# Tuning a helical minibinder against a Ruegeria antitoxin domain protein

The starting design is a 70-residue minibinder that lays two helices against its target, an antitoxin Xre/MbcA/ParS-like toxin-binding domain-containing protein from Ruegeria. All structures and binding effects here are computed, not measured.

Target: MYFTKFEEPFCAIDDIRKDEFARKYPLLDNRSVHAQWKKGSWQITRIGEIWKRTGKVFSVPYEGIDAYPSFQFAEDGTPLPLMETVLKALPADMTPWQRAFWMTSPQAELGGGYPANSIQTDDNRVVDVASEFGEDFLN

Starting design: LEEEIERAERELDELIAAIRALQAIIDKYAEKDPKKANRAWKEQYRAWRAIRRSLAELKELEARRARLRQ

Binder helix 1 runs along target F6, F10 and R17 and reaches P106. Helix 2 sets W41 and Y45 against a largely hydrophobic surface around target M94 and F133, and forms salt bridges with target D136, D93 and E7. Each round makes one binder mutation in the working design, meaning the best so far.

## Round 1: I16→V

In helix 1, I16→V scores below the starting design. Isoleucine rests against target F6, whereas valine, one carbon smaller, hardly reaches it. Binder L58 also loses F6. Looser packing around that ring probably outweighs the contacts gained elsewhere, and I16 stays.

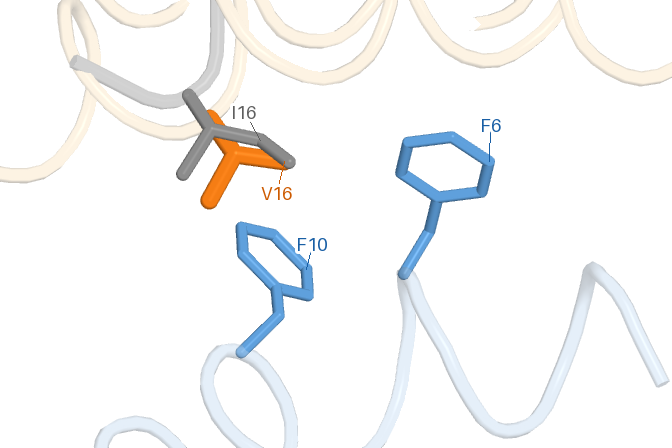
I16→V beside target F6 and F10, with the old side chain gray, the new one orange and target residues blue. Only one of the repeated predictions is pictured each time, with dashes for its possible hydrogen bonds; some don't hold up in repeat predictions, and the text doesn't count them.

## Round 2: Y45→M

Y45→M, in helix 2, is expected to reduce affinity sharply. Tyrosine nestles among target P91, M94, Q98, F133 and F137 while hydrogen bonding to D93 and the M94 backbone. Methionine offers neither ring nor hydroxyl, a plausible cause, though the mutant cannot be placed reliably on the target.

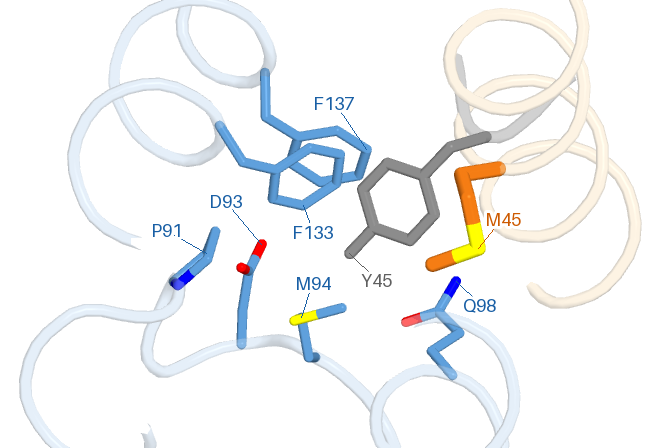
Y45→M among target P91, D93, M94, Q98, F133 and F137.

## Round 3: W41→T

One turn earlier, W41→T scores far below the working design. The broad indole spans target M94, F101, W102 and F133. No dependable binding mode emerges with threonine, which is presumably too small and polar to cover this hydrophobic patch.

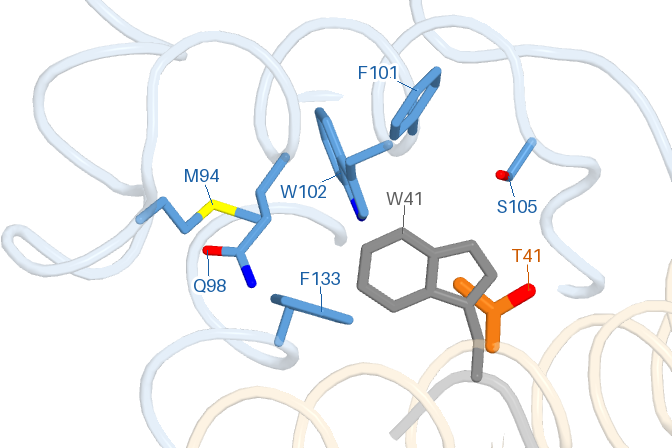
W41→T with target M94, Q98, F101, W102, S105 and F133.

## Round 4: Y45→W

Y45→W also scores far below the working design. Its placement is uncertain, so there are no new contacts to compare. Tryptophan is still aromatic, but its larger ring and differently placed hydrogen bond donor may not suit the space between target M94 and F137.

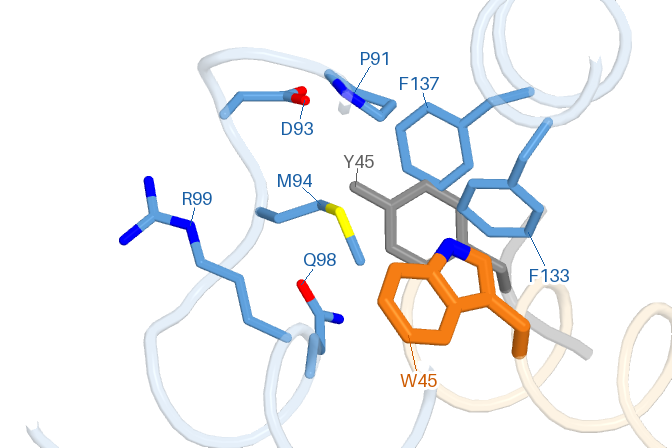
Y45→W surrounded by target P91, D93, M94, Q98, R99, F133 and F137.

## Round 5: A30→L

Near the end of helix 1, A30→L is expected to reduce affinity greatly. Both side chains touch target P106, but with leucine, binder P34 leaves target A108 and binder Y45 loses its hydrogen bond to the target M94 backbone. The added bulk may nudge helix 2 out of its seat.

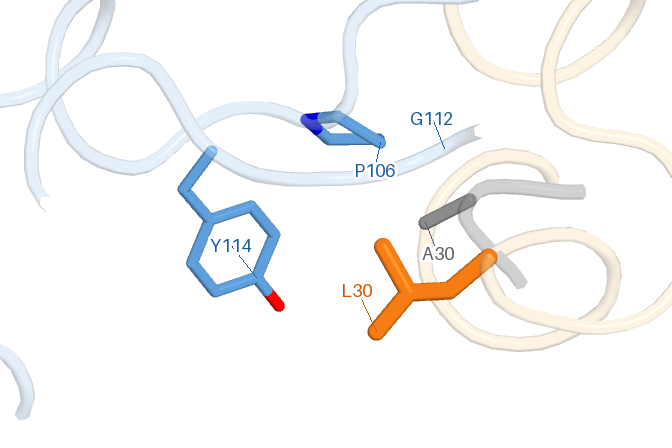
A30→L near target P106, G112 and Y114.

## Round 6: Y45→H

With Y45→H, the binder scores far below the working design, and the model gives no trustworthy complex. Histidine can hydrogen bond, but it is shorter and more polar than tyrosine. It probably cannot both fill the site and reach target D93.

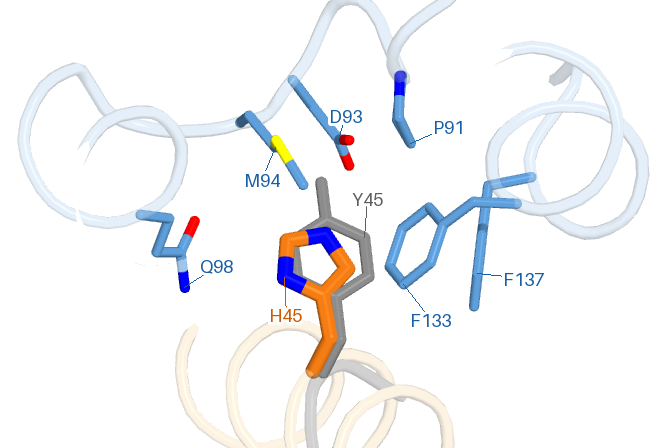
Y45→H laid onto the earlier design's pose, with target P91, D93, M94, Q98, F133 and F137.

## Round 7: Y45→I

Y45→I is expected to reduce affinity steeply, again leaving the binding mode unresolved. Isoleucine is hydrophobic but branched, with no polar tip for target D93. Taken together, the replacements suggest that this site needs tyrosine's combination of flatness, length and hydroxyl.

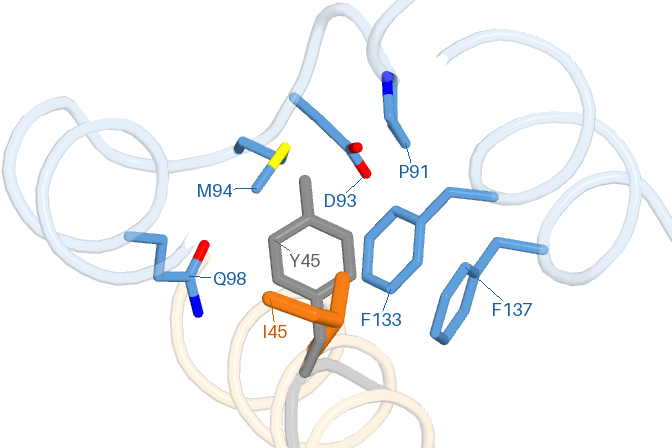
Y45→I amid target P91, D93, M94, Q98, F133 and F137.

## Round 8: R49→L

Further along helix 2, R49→L scores level with the working design and is not adopted. Arginine forms a salt bridge with target D93, leans on F137 and hydrogen bonds to the N139 backbone. Leucine only grazes target Q98, while binder W48 picks up target I13. The contacts do not explain why so much can be lost at no apparent cost.

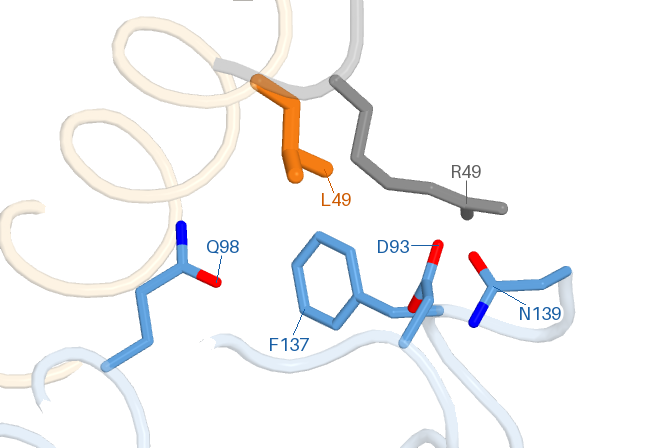
R49→L beside target D93, Q98, F137 and N139.

## Round 9: R49→Y

At the same position, R49→Y scores far below the working design. Tyrosine merely brushes target D93, but the missing salt bridge is an insufficient explanation, since leucine lacks it too. The rigid ring may disturb the wider fit: binder K42 loses target F137, and binder A30 loses target P106.

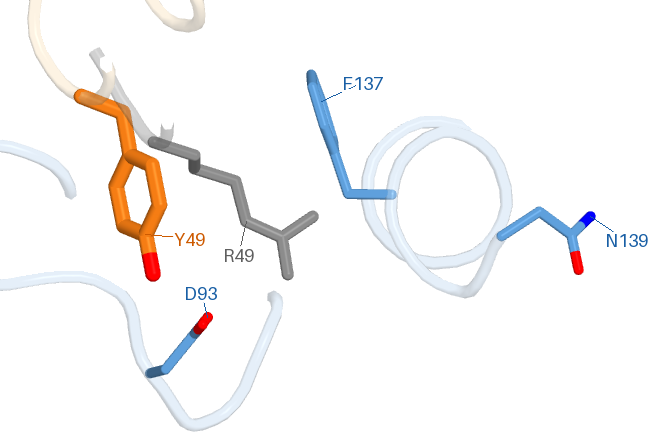
R49→Y next to target D93, F137 and N139.

## Round 10: K42→L

K42→L, in helix 2, is expected to reduce affinity severely. Lysine does two jobs, laying its carbon chain along target F133 and F137 and pairing its charge with D136. Leucine lacks both that reach and the charge, which may be why no convincing complex is predicted.

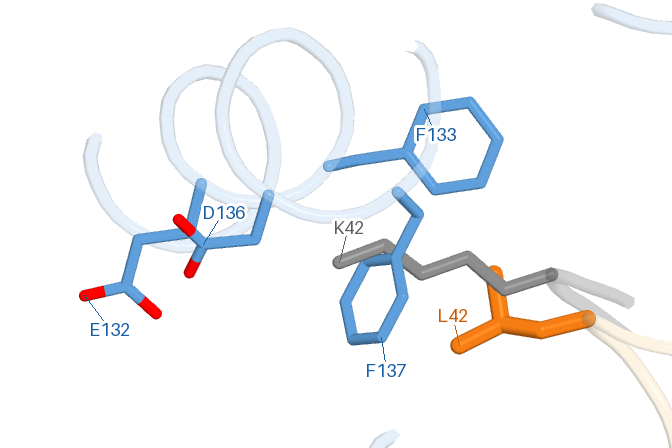
K42→L with target E132, F133, D136 and F137.

## Round 11: K42→E

The charge reversal K42→E scores far below the working design, which is still the starting sequence. The mutant's position on the target is uncertain. Glutamate would likely trade attraction to target D136 for repulsion, with acidic E132 also nearby.

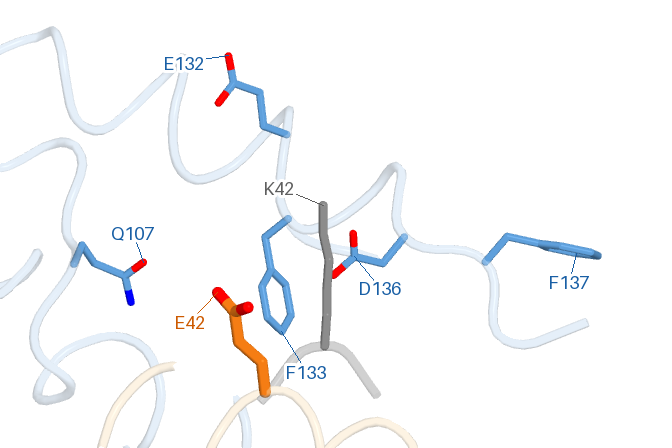
K42→E with target Q107, E132, F133, D136 and F137.

## Round 12: D13→R

The charge reversal D13→R, in helix 1, is expected to enhance affinity and joins the working design. Aspartate sits against target F6, which arginine only skims. Elsewhere, binder K42 gains a hydrogen bond to the target E132 backbone, and binder L58 loses target F6. The local contacts do not explain the gain, although extra positive charge may suit a target that is acidic overall.

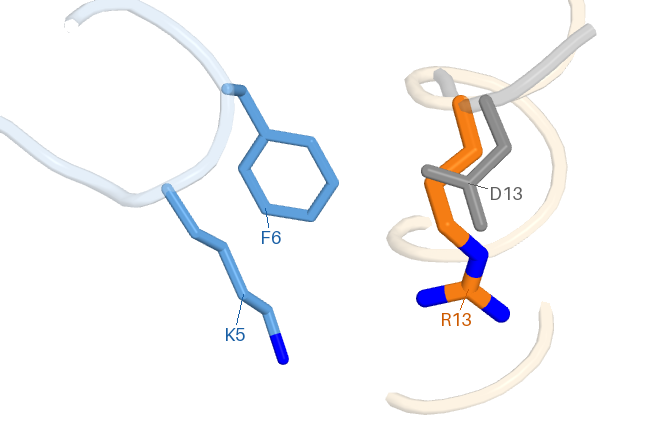
D13→R near target K5 and F6.

## Round 13: R52→A

R52→A, in helix 2, scores below the new working design. Arginine's salt bridge to target D93 disappears, and alanine makes no lasting contact. The binder shifts, with its I16 leaving target F6 and its N38 exchanging a hydrogen bond to the target A108 backbone for one to Q107. R52 may help set the binder's orientation, and it stays.

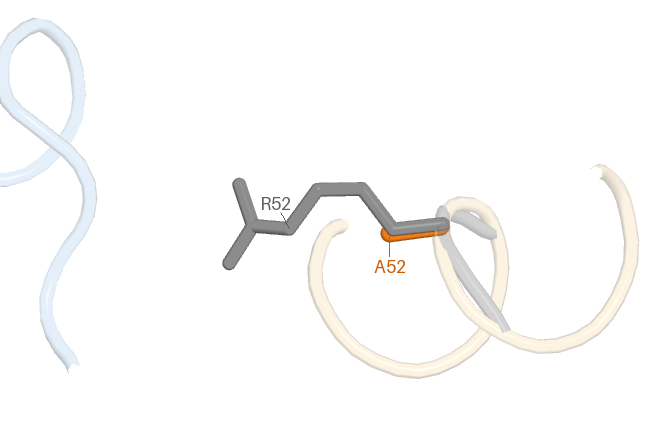
R52→A with the old binder laid onto the new pose and no target residue close enough to draw.

## Round 14: E9→F

Early in helix 1, E9→F is expected to reduce affinity and is discarded. Phenylalanine keeps glutamate's contact with target F6 and adds Y2. However, binder W41 and K42 lose their hydrogen bonds to target S105 and the E132 backbone, respectively. Extra packing at the edge may come at the core's expense.

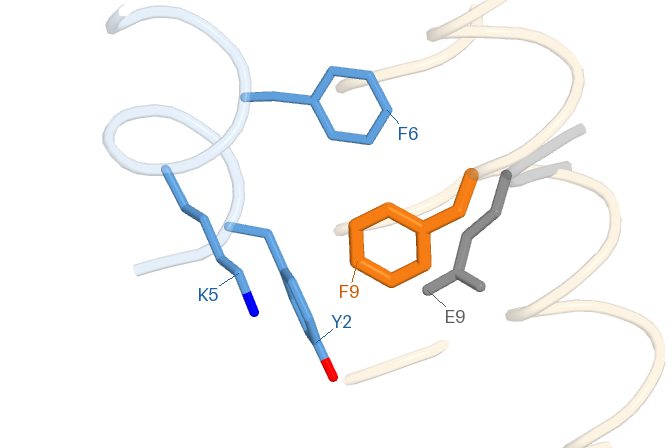
E9→F beside target Y2, K5 and F6.

## Round 15: I51→F

I51→F, in helix 2, scores above the working design and is carried forward with R13. Isoleucine touches target F10 in the starting design but has no consistent contact by this stage. Phenylalanine reaches both F6 and F10, while binder W48 moves from target F10 to T95 and Q98, and binder R20 meets target I13. This repacking may account for the gain, even though binder R52 loses its salt bridge.

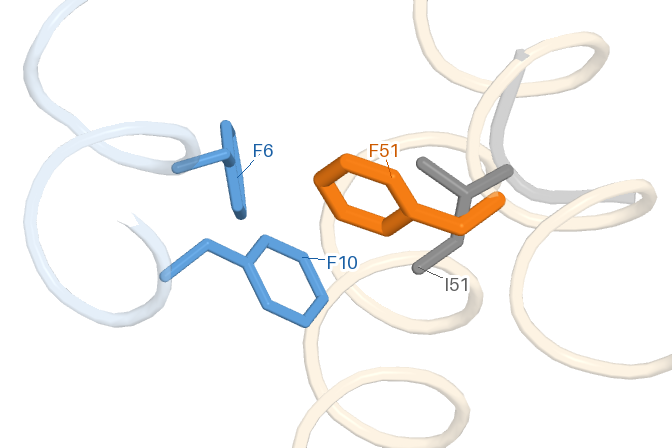
I51→F alongside target F6 and F10.

## Round 16: Q70→S

At the C-terminus, Q70→S is expected to leave affinity about unchanged and is not kept. Neither residue engages the target, which fits the outcome. Binder R52 regains its salt bridge to target D93 and binder R20 loses target I13, with no evident net effect.

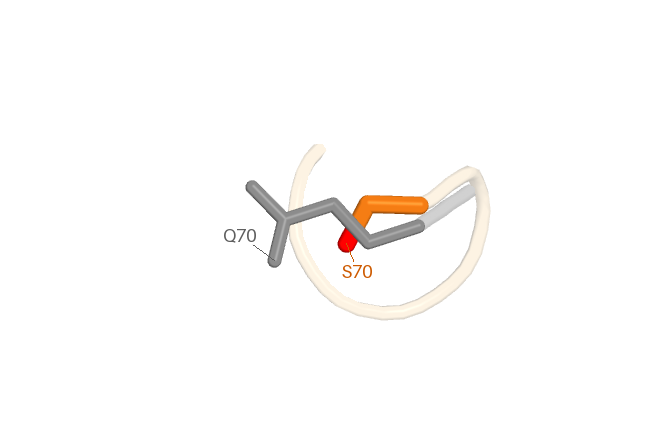
Q70→S, with no target residue near enough to show.

## Round 17: W48→S

In mid helix 2, W48→S scores on a par with the working design, so tryptophan stays. Its packing against target T95 and Q98 gives way to a serine hydrogen bond with Q98, and binder R52 again pairs with target D93. These polar contacts may offset the lost surface.

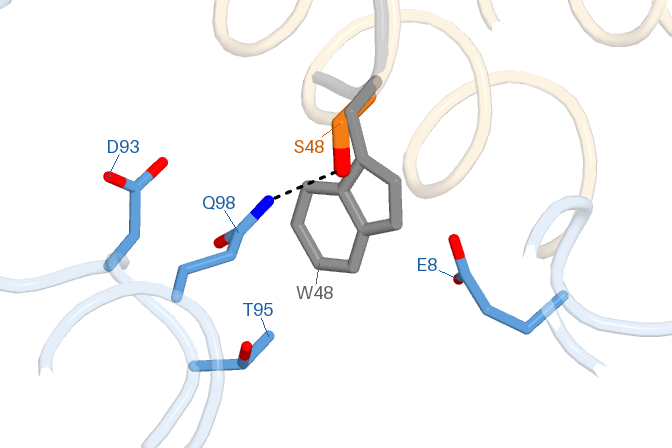
W48→S with target E8, D93, T95 and Q98.

## Round 18: F51→S

F51→S scores about the same as the working design, which keeps F51. Serine gives up target F6 and F10, but binder W48 returns to F10 and may compensate. The gain in round 15 therefore need not depend on an aromatic ring. Removing the branched isoleucine could matter too.

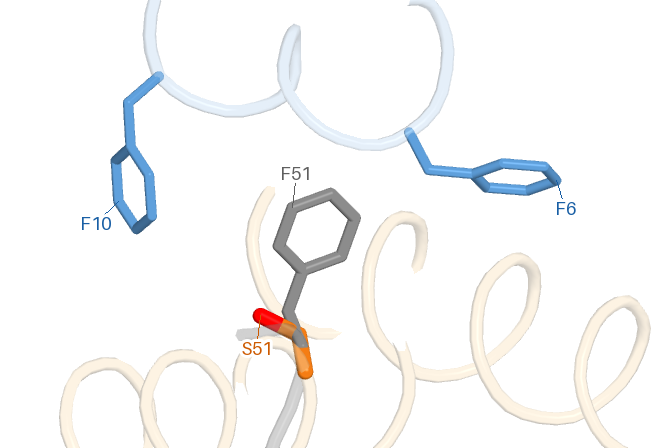
F51→S near target F6 and F10.

## The final design and what this target wants

The best design carries D13→R and I51→F. It scores far above the start and has a confidently predicted interface.

Final design: LEEEIERAERELRELIAAIRALQAIIDKYAEKDPKKANRAWKEQYRAWRAFRRSLAELKELEARRARLRQ

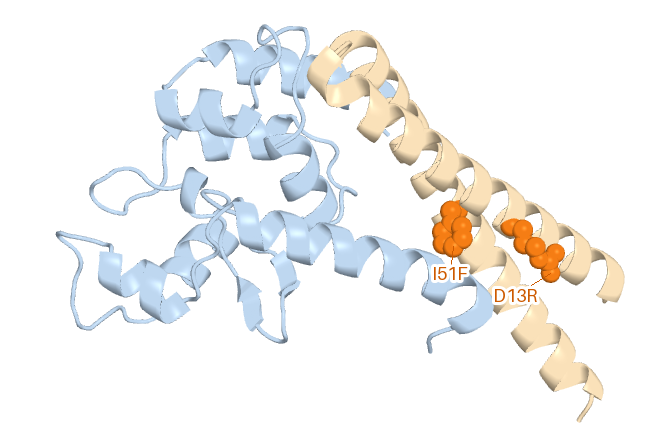
The final complex, with the target pale blue, the binder pale orange and the side chains from D13→R and I51→F as orange spheres.

The predictions favor an interface anchored by three positions on binder helix 2. Position 41 wants a large aromatic against target M94, F101, W102 and F133. Position 42 wants a long, positive side chain that crosses target F133 and F137 to reach D136. Position 45 wants tyrosine, which packs and hydrogen bonds at once, and no tested substitute comes close.

Around that core, the predictions favor isoleucine over valine at binder position 16 against target F6, a small residue at 30 beside target P106, and arginine at 13 and 52. Phenylalanine or serine serves at 51, while 48 tolerates serine and 49 leucine, each tested singly. In the binder, avoid shrinking W41, removing or reversing the charge of K42, adding bulk at 30, or placing phenylalanine at 9 or tyrosine at 49.